# A helical minibinder against a Bacteroidales PepSY-like protein

Target sequence: MMAVLLSATTASAFIDSYTISHDKLPEEAQQMLTDYFPKAKVSSIKIDRHLLKKTDYDVRLTNGIKIEFSNKGKWTYVTSKRKAIPEDLIPAKIRKYVADNYPDVKIISIRKKTTSYEIGLSSSVLLTFNRLYKLTKTEKAPTEDSDSDSDSDSASDAESDS

Starting binder: NEEEEEKIILIIIAKILEYIIDILDDILDKIIEKMEEEEEDEEENEELDEILIILQKIKEEFQKILEEVFRRLAQ

Co-folded model of the target and the binder:
């Protein structure tokens, strides 16, 4: 129980900084937030500083969306708890695949890796596509419990997310 | 002395590796951008994907070397 409350802040062991100031993000990241989330407000910005790799940014919005940006301000990960993420973030061929094969399912996350895309569905399915938009893996999302849709944000955060 | 000279050499090597990795990152970003702009050009994107995979593997090898250099510096 005590470890669960600290798990969301475990990155604080490094010299990281937290702000709500939009101006602390790279300009491209600021533009992305304006373009895709114009009505959302920033709840926190974690500036992850590392010795062995480039700084990155972890942005939380008040609407429950999380976005990760590279040091250059390019977004690499967008996730929501239950809502569909903006469709324009998802390549058209991937959107079509999901619509054809998973009707009534929302896309709730996308991670862009150098050679692949990882797509999280509201049904707790994780799809991996290569950069040619071909499906390479289908799996159960390993990081989330199968909690009820009625879970409140604060209850879910308080209970056991780790 | 010899120990100090080795550390200086390792620091120089680390800076060179970081520079090479930065160049590779820039090239990878440009390839990805081109593939995303021309999503429907399957033949060109197949060629770009092959290059992307190769360059990413090369970058990963340089990252392994950089990690070993930092490990030696921490001794």
């Amino acid at each position: 129980m005590m470890a669960v409350l600290l798990s969301a802040t475990t990155a604080s062991a490094f010299i990281d900084s937290y702000t709500i100031s939009h101006d602390k993000l790279p300009e491209e990241a600021q533009q992305m937030l304006t373009d895709y989330f114009p009505k959302a407000k920033v709840s926190s910005i974690k500036i992850d500083r590392h010795l062995l790799k480039k700084t990155d940014y972890d942005v939380r919005l008040t609407n429950g969306i999380k976005i990760e940006f590279s040091n250059k301000g390019k977004w690499t990960y967008v996730t929501s708890k239950r809502k569909a993420i903006p469709e324009d973030l998802i390549p058209a061929k991937i959107r079509k695949y999901v619509a054809d094969n998973y009707p009534d399912v929302k896309i709730i996350s996308i991670r862009k890796k150098t050679t692949s895309y990882e797509i999280g569905l509201s049904s707790s399915v994780l799809l991996t596509f290569n950069r040619l938009y071909k499906l390479t893996k289908t799996e159960k999302a390993p990081t989330e419990d199968s909690d009820s849709d009625s879970d409140s944000d604060s209850a879910s955060d308080a209970e056991s997310d780790s | 002395n010899e120990e100090e000279e080795e550390k200086i050499i390792l620091i120089i090597i680390a800076k060179i590796l970081e520079y090479i990795i930065d160049i590779l990152d820039d090239i990878l970003d440009k390839i990805i951008e081109k593939m995303e702009e021309e999503e429907e050009d399957e033949e060109e994107n197949e060629e770009l994907d092959e290059i992307l995979i190769i360059l990413q593997k090369i970058k990963e090898e340089f990252q392994k070397i950089l990690e070993e250099v930092f490990r030696r510096l921490a001794q």

The target is a putative beta-lactamase-inhibitor-like PepSY-like domain-containing protein from Bacteroidales. The binder has 75 residues and meets it with two helices and their connecting loop. The site lies mostly in target loops. Target K54, K72, K93, K112 and R131 form salt bridges with acidic binder residues, while target L52, T114, T115, L132 and Y133 offer packing surfaces. Note that both chains have an L52.

All structures and outcomes here are computed, and experiments might show something different. Each design is compared with the reference, the best design so far, which is initially the starting binder.

## The connecting loop and its neighbours

The first design makes the edit E39→P, and the predicted effect is positive. In the binder's loop, E39 hydrogen-bonds to the backbone of target A92 and rests against target Y133. Proline keeps the Y133 contact, and its backbone hydrogen-bonds to target K93. Binder E40 also gains a salt bridge to K93, and binder E67 reaches target L52. Proline's restricted backbone may hold the loop in a useful shape. This design becomes the reference.

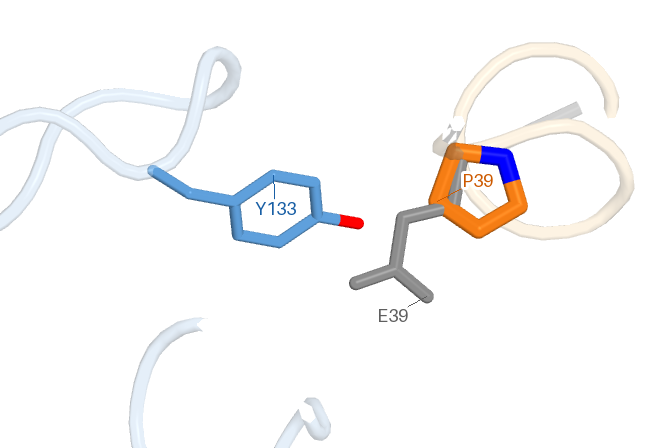
E39→P beside target Y133, with the old binder laid onto the new pose; the old side chain is gray, the new one orange and target residues blue. Each close-up shows one of several predicted models, with close polar atoms joined by dashes; only those that persist from model to model count as bonds in the text.

For I32→L/P39→S/E67→Q/F70→Y, the predicted effect is negative. On helix 1, L32 retains target R131 but loses T114. Binder S39 and Q67 make no lasting contact, the E40 salt bridge disappears and the binder shifts, although Y70 still meets target L52. Losing the loop contacts is a plausible cause, but the edits cannot be separated here.

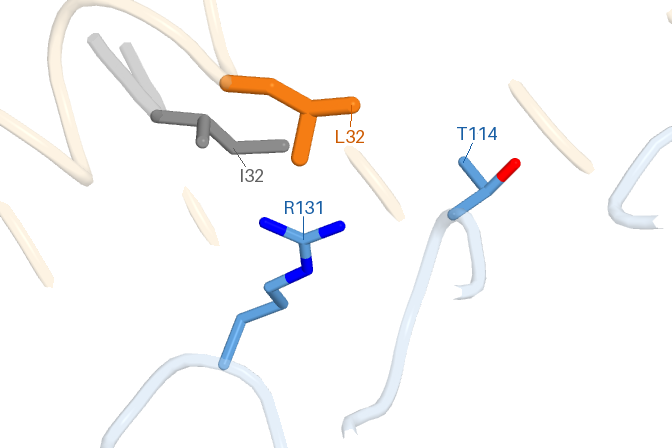
I32→L with target T114 and R131.

L28→I/E36→R/E46→Q/L66→K has a strongly negative predicted effect. Binder E36, on helix 1, hydrogen-bonds to target Y117 and pairs with R131. Arginine instead puts positive charge beside target K112 and R131, so repulsion probably contributes. Binder Q46 only grazes target L132, P39 loses its contacts, and I32 leaves target T114. Binder I28 still touches T114 and K66 gains a hydrogen bond to the backbone of target L52, but these do not compensate.

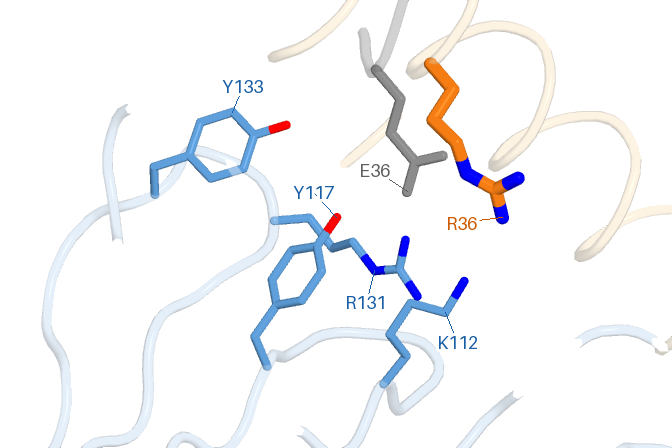
E36→R among target K112, Y117, R131 and Y133.

## Along the two helices and the loop

With Q56→N, the predicted effect is neutral. This helix 2 glutamine lies against target T114 and T115 and hydrogen-bonds to T114. The shorter asparagine keeps the packing without the bond, suggesting that the bond adds little. Neutral edits, like negative ones, are not carried forward.

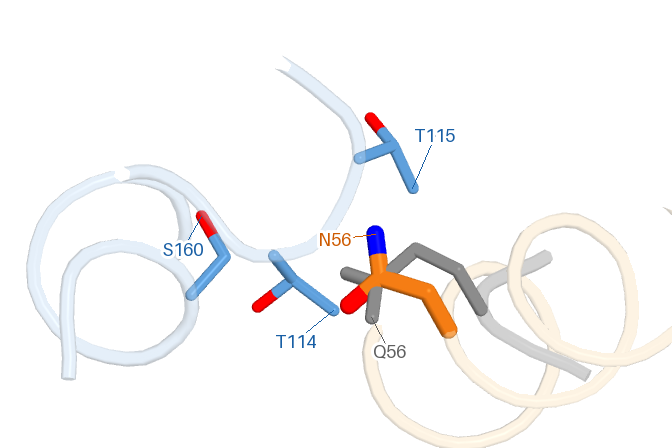
Q56→N near target T114 and T115.

E18→M also leaves the prediction about level. Neither side chain at this helix 1 position holds a contact with the target. A salt bridge appears between binder D25 and target K54, without evident benefit.

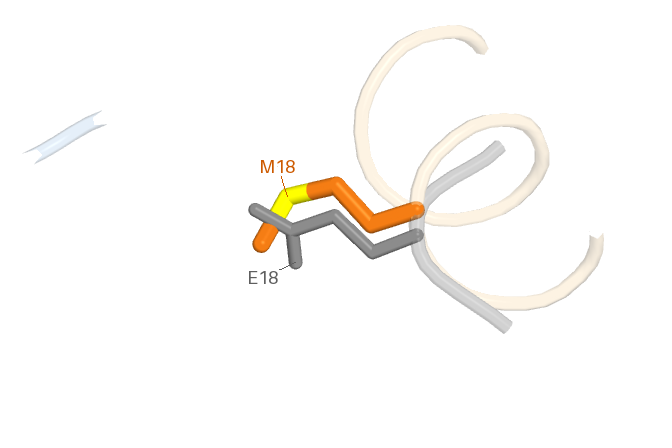
E18→M, with no target residue near enough to draw.

The predicted effect of E40→D is negligible. Both acids form the salt bridge from the binder's loop to target K93, whose flexible side chain can probably accommodate a shorter partner.

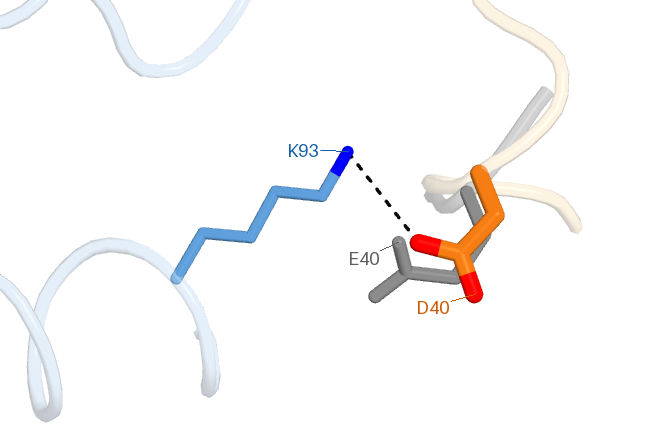
E40→D beside target K93, with the old binder laid onto the new pose.

F70→Y, now made alone, is predicted to be neutral. Near the end of helix 2, either ring lies against target L52. The added hydroxyl is tolerated, so this edit alone is unlikely to explain the earlier loss in the design containing it.

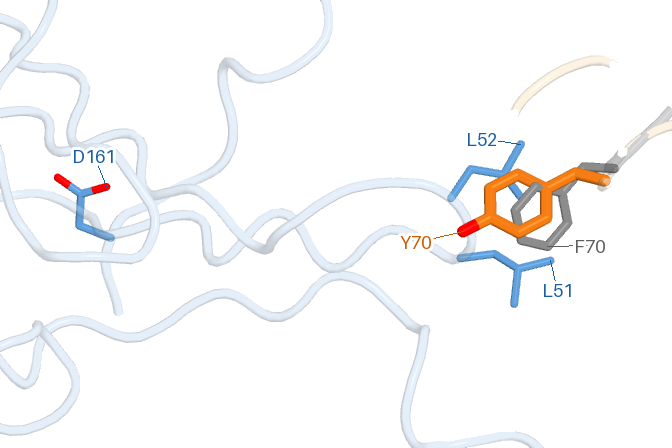
F70→Y with target L51, L52 and D161.

The next design carries D26→E/I32→M/L52→A/F70→I, and its predicted effect is strongly negative. Binder E26 keeps the salt bridge to target K72, and M32 keeps target T114 and R131. The losses are on helix 2. Binder L52 nestles against target T114, T115 and R131, whereas alanine holds none of them. Binder I70 scarcely reaches target L52, and E67 leaves it. Removing the leucine's packing is a likely cause, though it is not isolated.

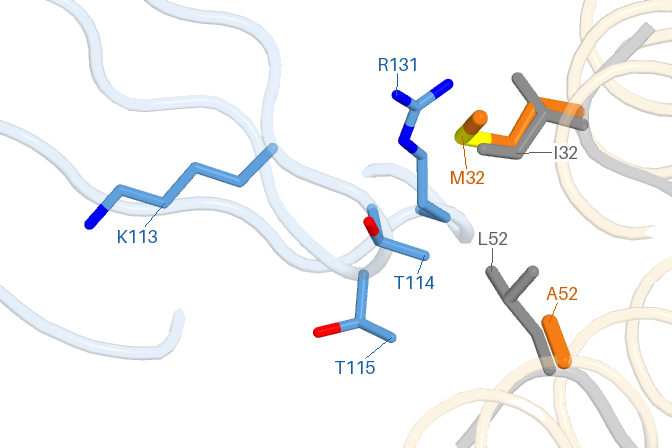
Binder I32→M/L52→A with target K113, T114, T115 and R131.

D26→T/E36→D/E42→M/I53→V gives a large negative predicted effect. Uncharged T26 loses the bridge to target K72. D36 keeps its charge but loses target Y117 and R131, only brushing Y133, which suggests that reach matters here. Binder P39 and E40 lose their contacts too. Less changes at position 42, still marginal to target K93, and at 53, still against target T115.

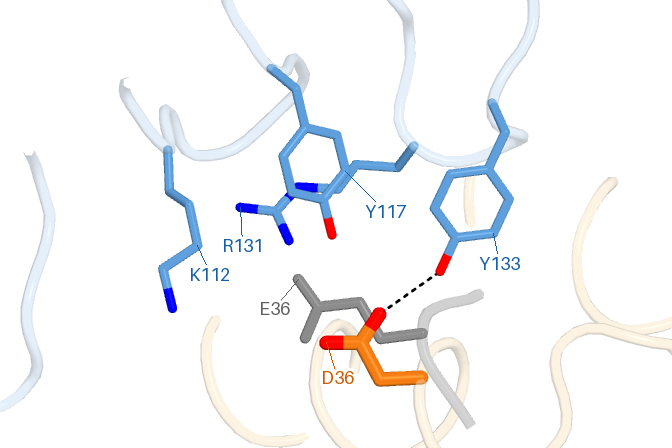
E36→D among target K112, Y117, R131 and Y133.

## Around target L52 and the T114 and R131 loops

For E67→D, the predicted effect is negative. Binder E67, on helix 2, lies against target L52, and aspartate loses that contact. Since the charge is unchanged, glutamate's extra methylene probably supplies the reach needed to touch the leucine.

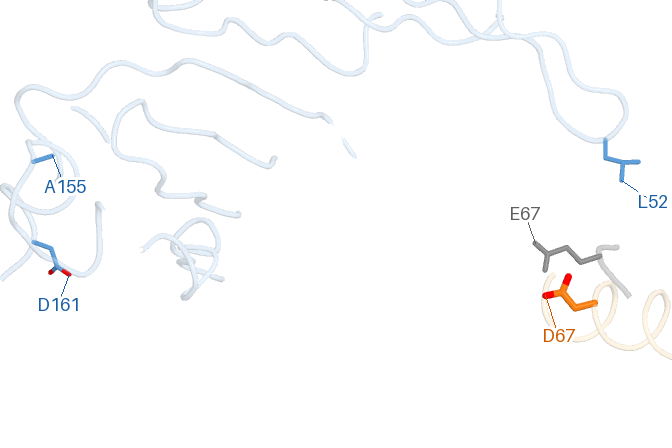
E67→D near target L52, A155 and D161.

L28→H has a strongly negative predicted effect. Leucine on helix 1 presses against target T114, but with histidine the binder cannot be placed reliably, so there are no new contacts to read. A rigid, polar ring presumably fits poorly where an aliphatic side chain sat.

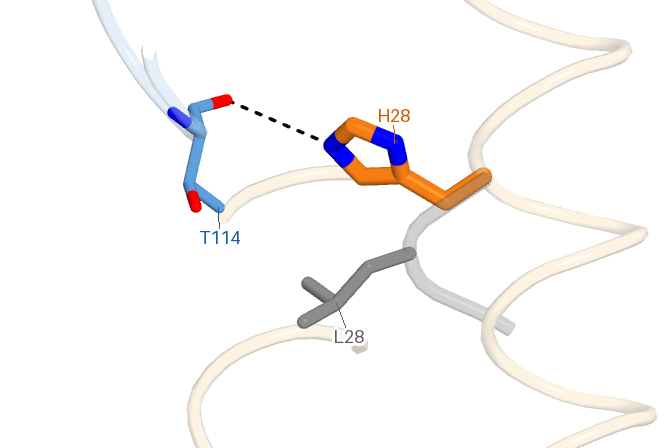
L28→H beside target T114.

With D49→Q, the predicted effect is negative. On helix 2, aspartate touches target L132. Glutamine keeps that contact, adds packing against target R131 and hydrogen-bonds to the backbones of T115 and R131. Meanwhile, binder P39 and E40 lose their hold on the target. The cost at the loop may outweigh the local gains, a reason to inspect the whole interface after any edit.

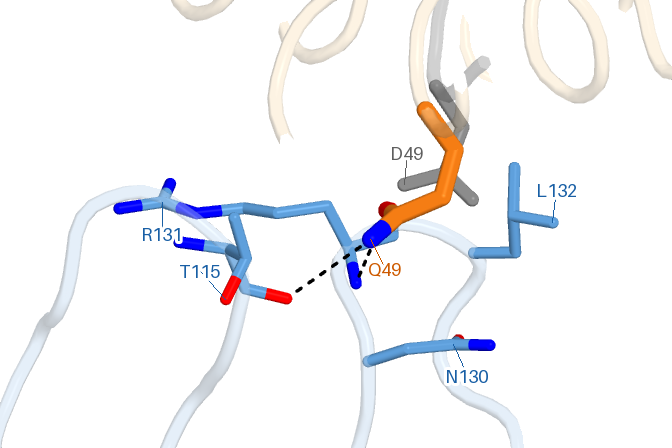
D49→Q with target T115, N130, R131 and L132.

I32→A comes out neutral in the prediction. Isoleucine contacts target T114 and R131, while alanine only skims R131. This packing appears dispensable: a residue can sit in the interface without carrying it.

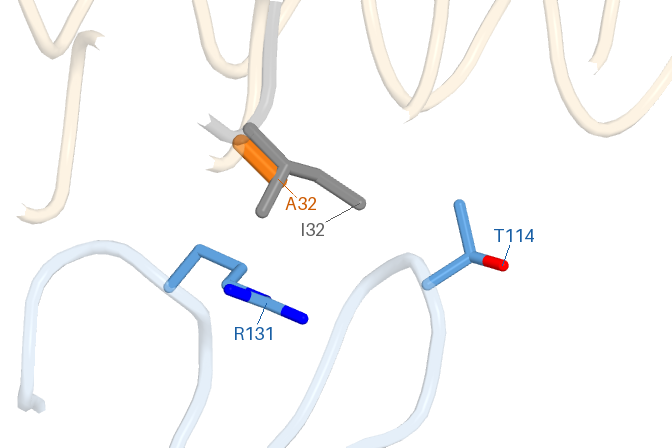
I32→A beside target T114 and R131.

The predicted effect of F70→H is also neutral. Histidine rests on target L52 as phenylalanine and tyrosine do, suggesting that a flat ring suffices here even when it is polar.

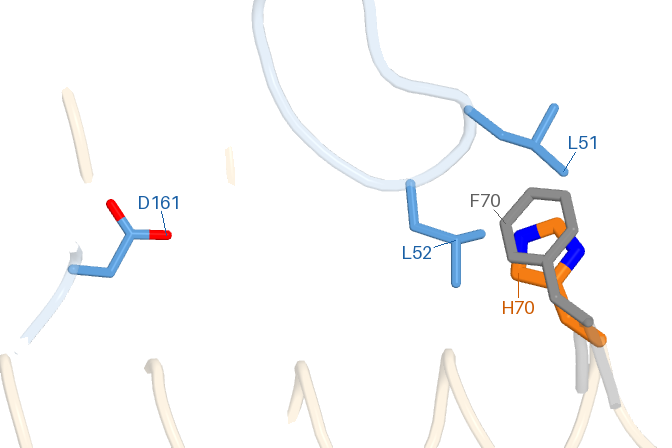
F70→H with target L51, L52 and D161.

For binder L52→H, the predicted effect is strongly negative. Leucine fits against target T114, T115 and R131, whereas histidine yields no dependable binding arrangement. Together with the earlier alanine design, this suggests a need for nonpolar bulk, which would suit threonine methyl groups and the hydrocarbon stretch of an arginine.

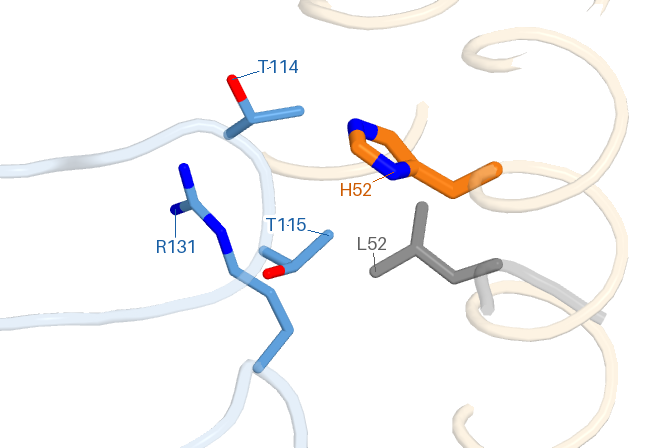
Binder L52→H with target T114, T115 and R131.

E67→Y makes no appreciable predicted difference. Tyrosine maintains the contact with target L52 that aspartate loses. Position 67 therefore seems to need that contact more than it needs a negative charge.

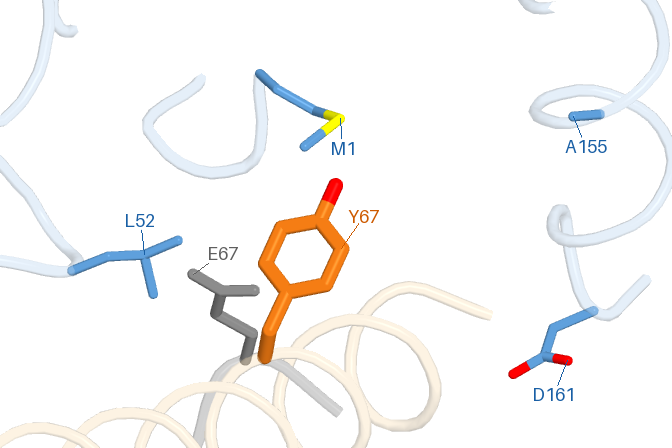
E67→Y near target M1, L52, A155 and D161.

## The target surface from N130 to Y133

E18→M/D25→E/D49→Y/E50→K has a positive predicted effect. Where binder D49 touches only target L132, tyrosine spreads across N130, R131 and L132, and unlike glutamine it leaves the P39 contacts intact. On helix 1, E25 forms a salt bridge to target K54 that D25 lacks in the reference. Binder M18 and K50 make no persistent contact, and Q56 loses its hydrogen bond to target T114. The broad ring and the new salt bridge are both plausible contributors, but neither edit is tested alone. This design becomes the reference, with all four edits.

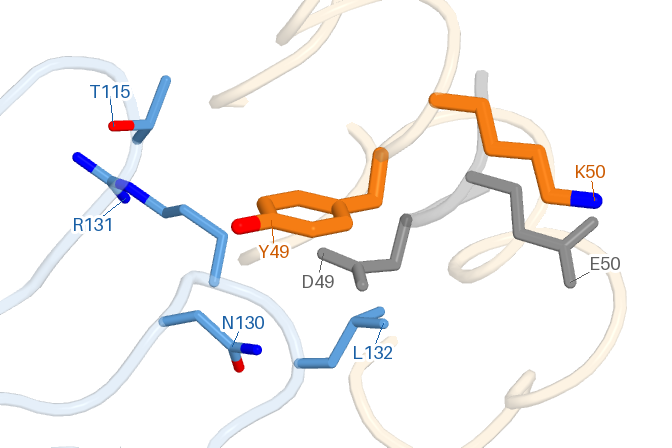
D49→Y/E50→K with target T115, N130, R131 and L132.

Against this reference, M35→N/P39→Q/E46→D/E67→P has a negative predicted effect. Binder N35 keeps methionine's packing against target R131 and adds a hydrogen bond to its backbone, while Q39 retains proline's contacts with target K93 and Y133. However, D46 hardly reaches target L132, and P67 loses target L52. Proline may also disturb helix 2, and its removal from the loop may add flexibility. No single edit can be blamed.

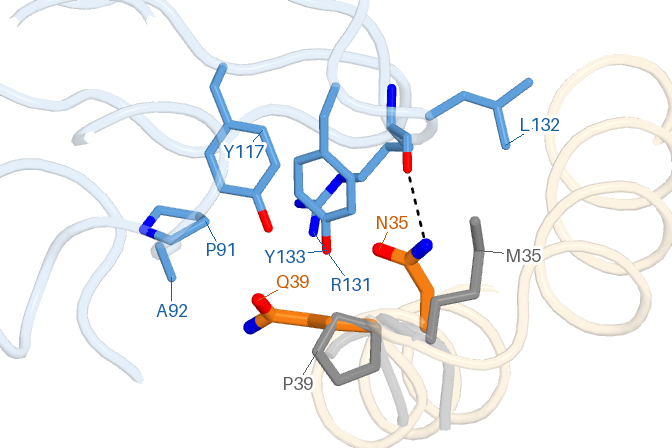
M35→N/P39→Q near target A92, Y117, R131, L132 and Y133.

## The whole interface

The best design overall carries E18→M/D25→E/E39→P/D49→Y/E50→K. It is predicted to improve on the starting binder, and its interface is modelled with confidence.

Final sequence: NEEEEEKIILIIIAKILMYIIDILEDILDKIIEKMEEEPEDEEENEELYKILIILQKIKEEFQKILEEVFRRLAQ

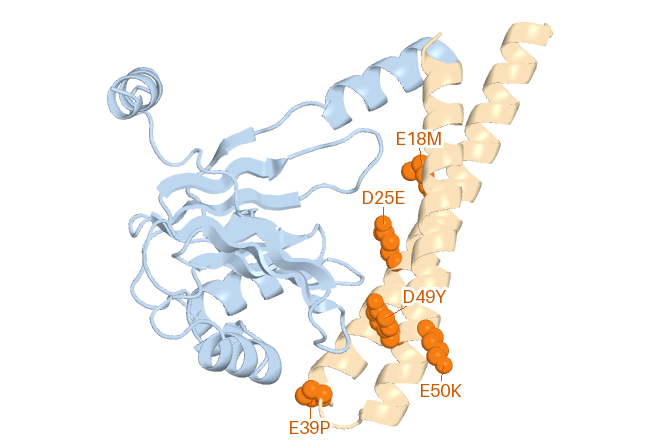
The final complex, with the target pale blue, the binder pale orange and side chains that differ from the start as orange spheres.

The predictions favor leucines at binder positions 28 and 52, against the target's T114 loop; histidine at either is very costly. They also favor acidic residues facing the target's positive charges: binder 22 and 25 toward K54, 26 and 29 toward K72, and a glutamate at 36 toward K112 and R131. Support for these acids comes from modelled contacts and combined edits only.

Proline is favored at binder position 39, and tyrosine at 49 belongs to a favorable combination. Position 67 needs a side chain that stays against target L52, as glutamate and tyrosine do, while 70 accepts several aromatic rings. Positions 32, 40 and 56 tolerate the smaller residues tried. The predictions argue against shrinking binder L52, shortening E36 or reversing its charge, and gaining hydrogen bonds at the expense of the loop's contacts with target K93 and Y133.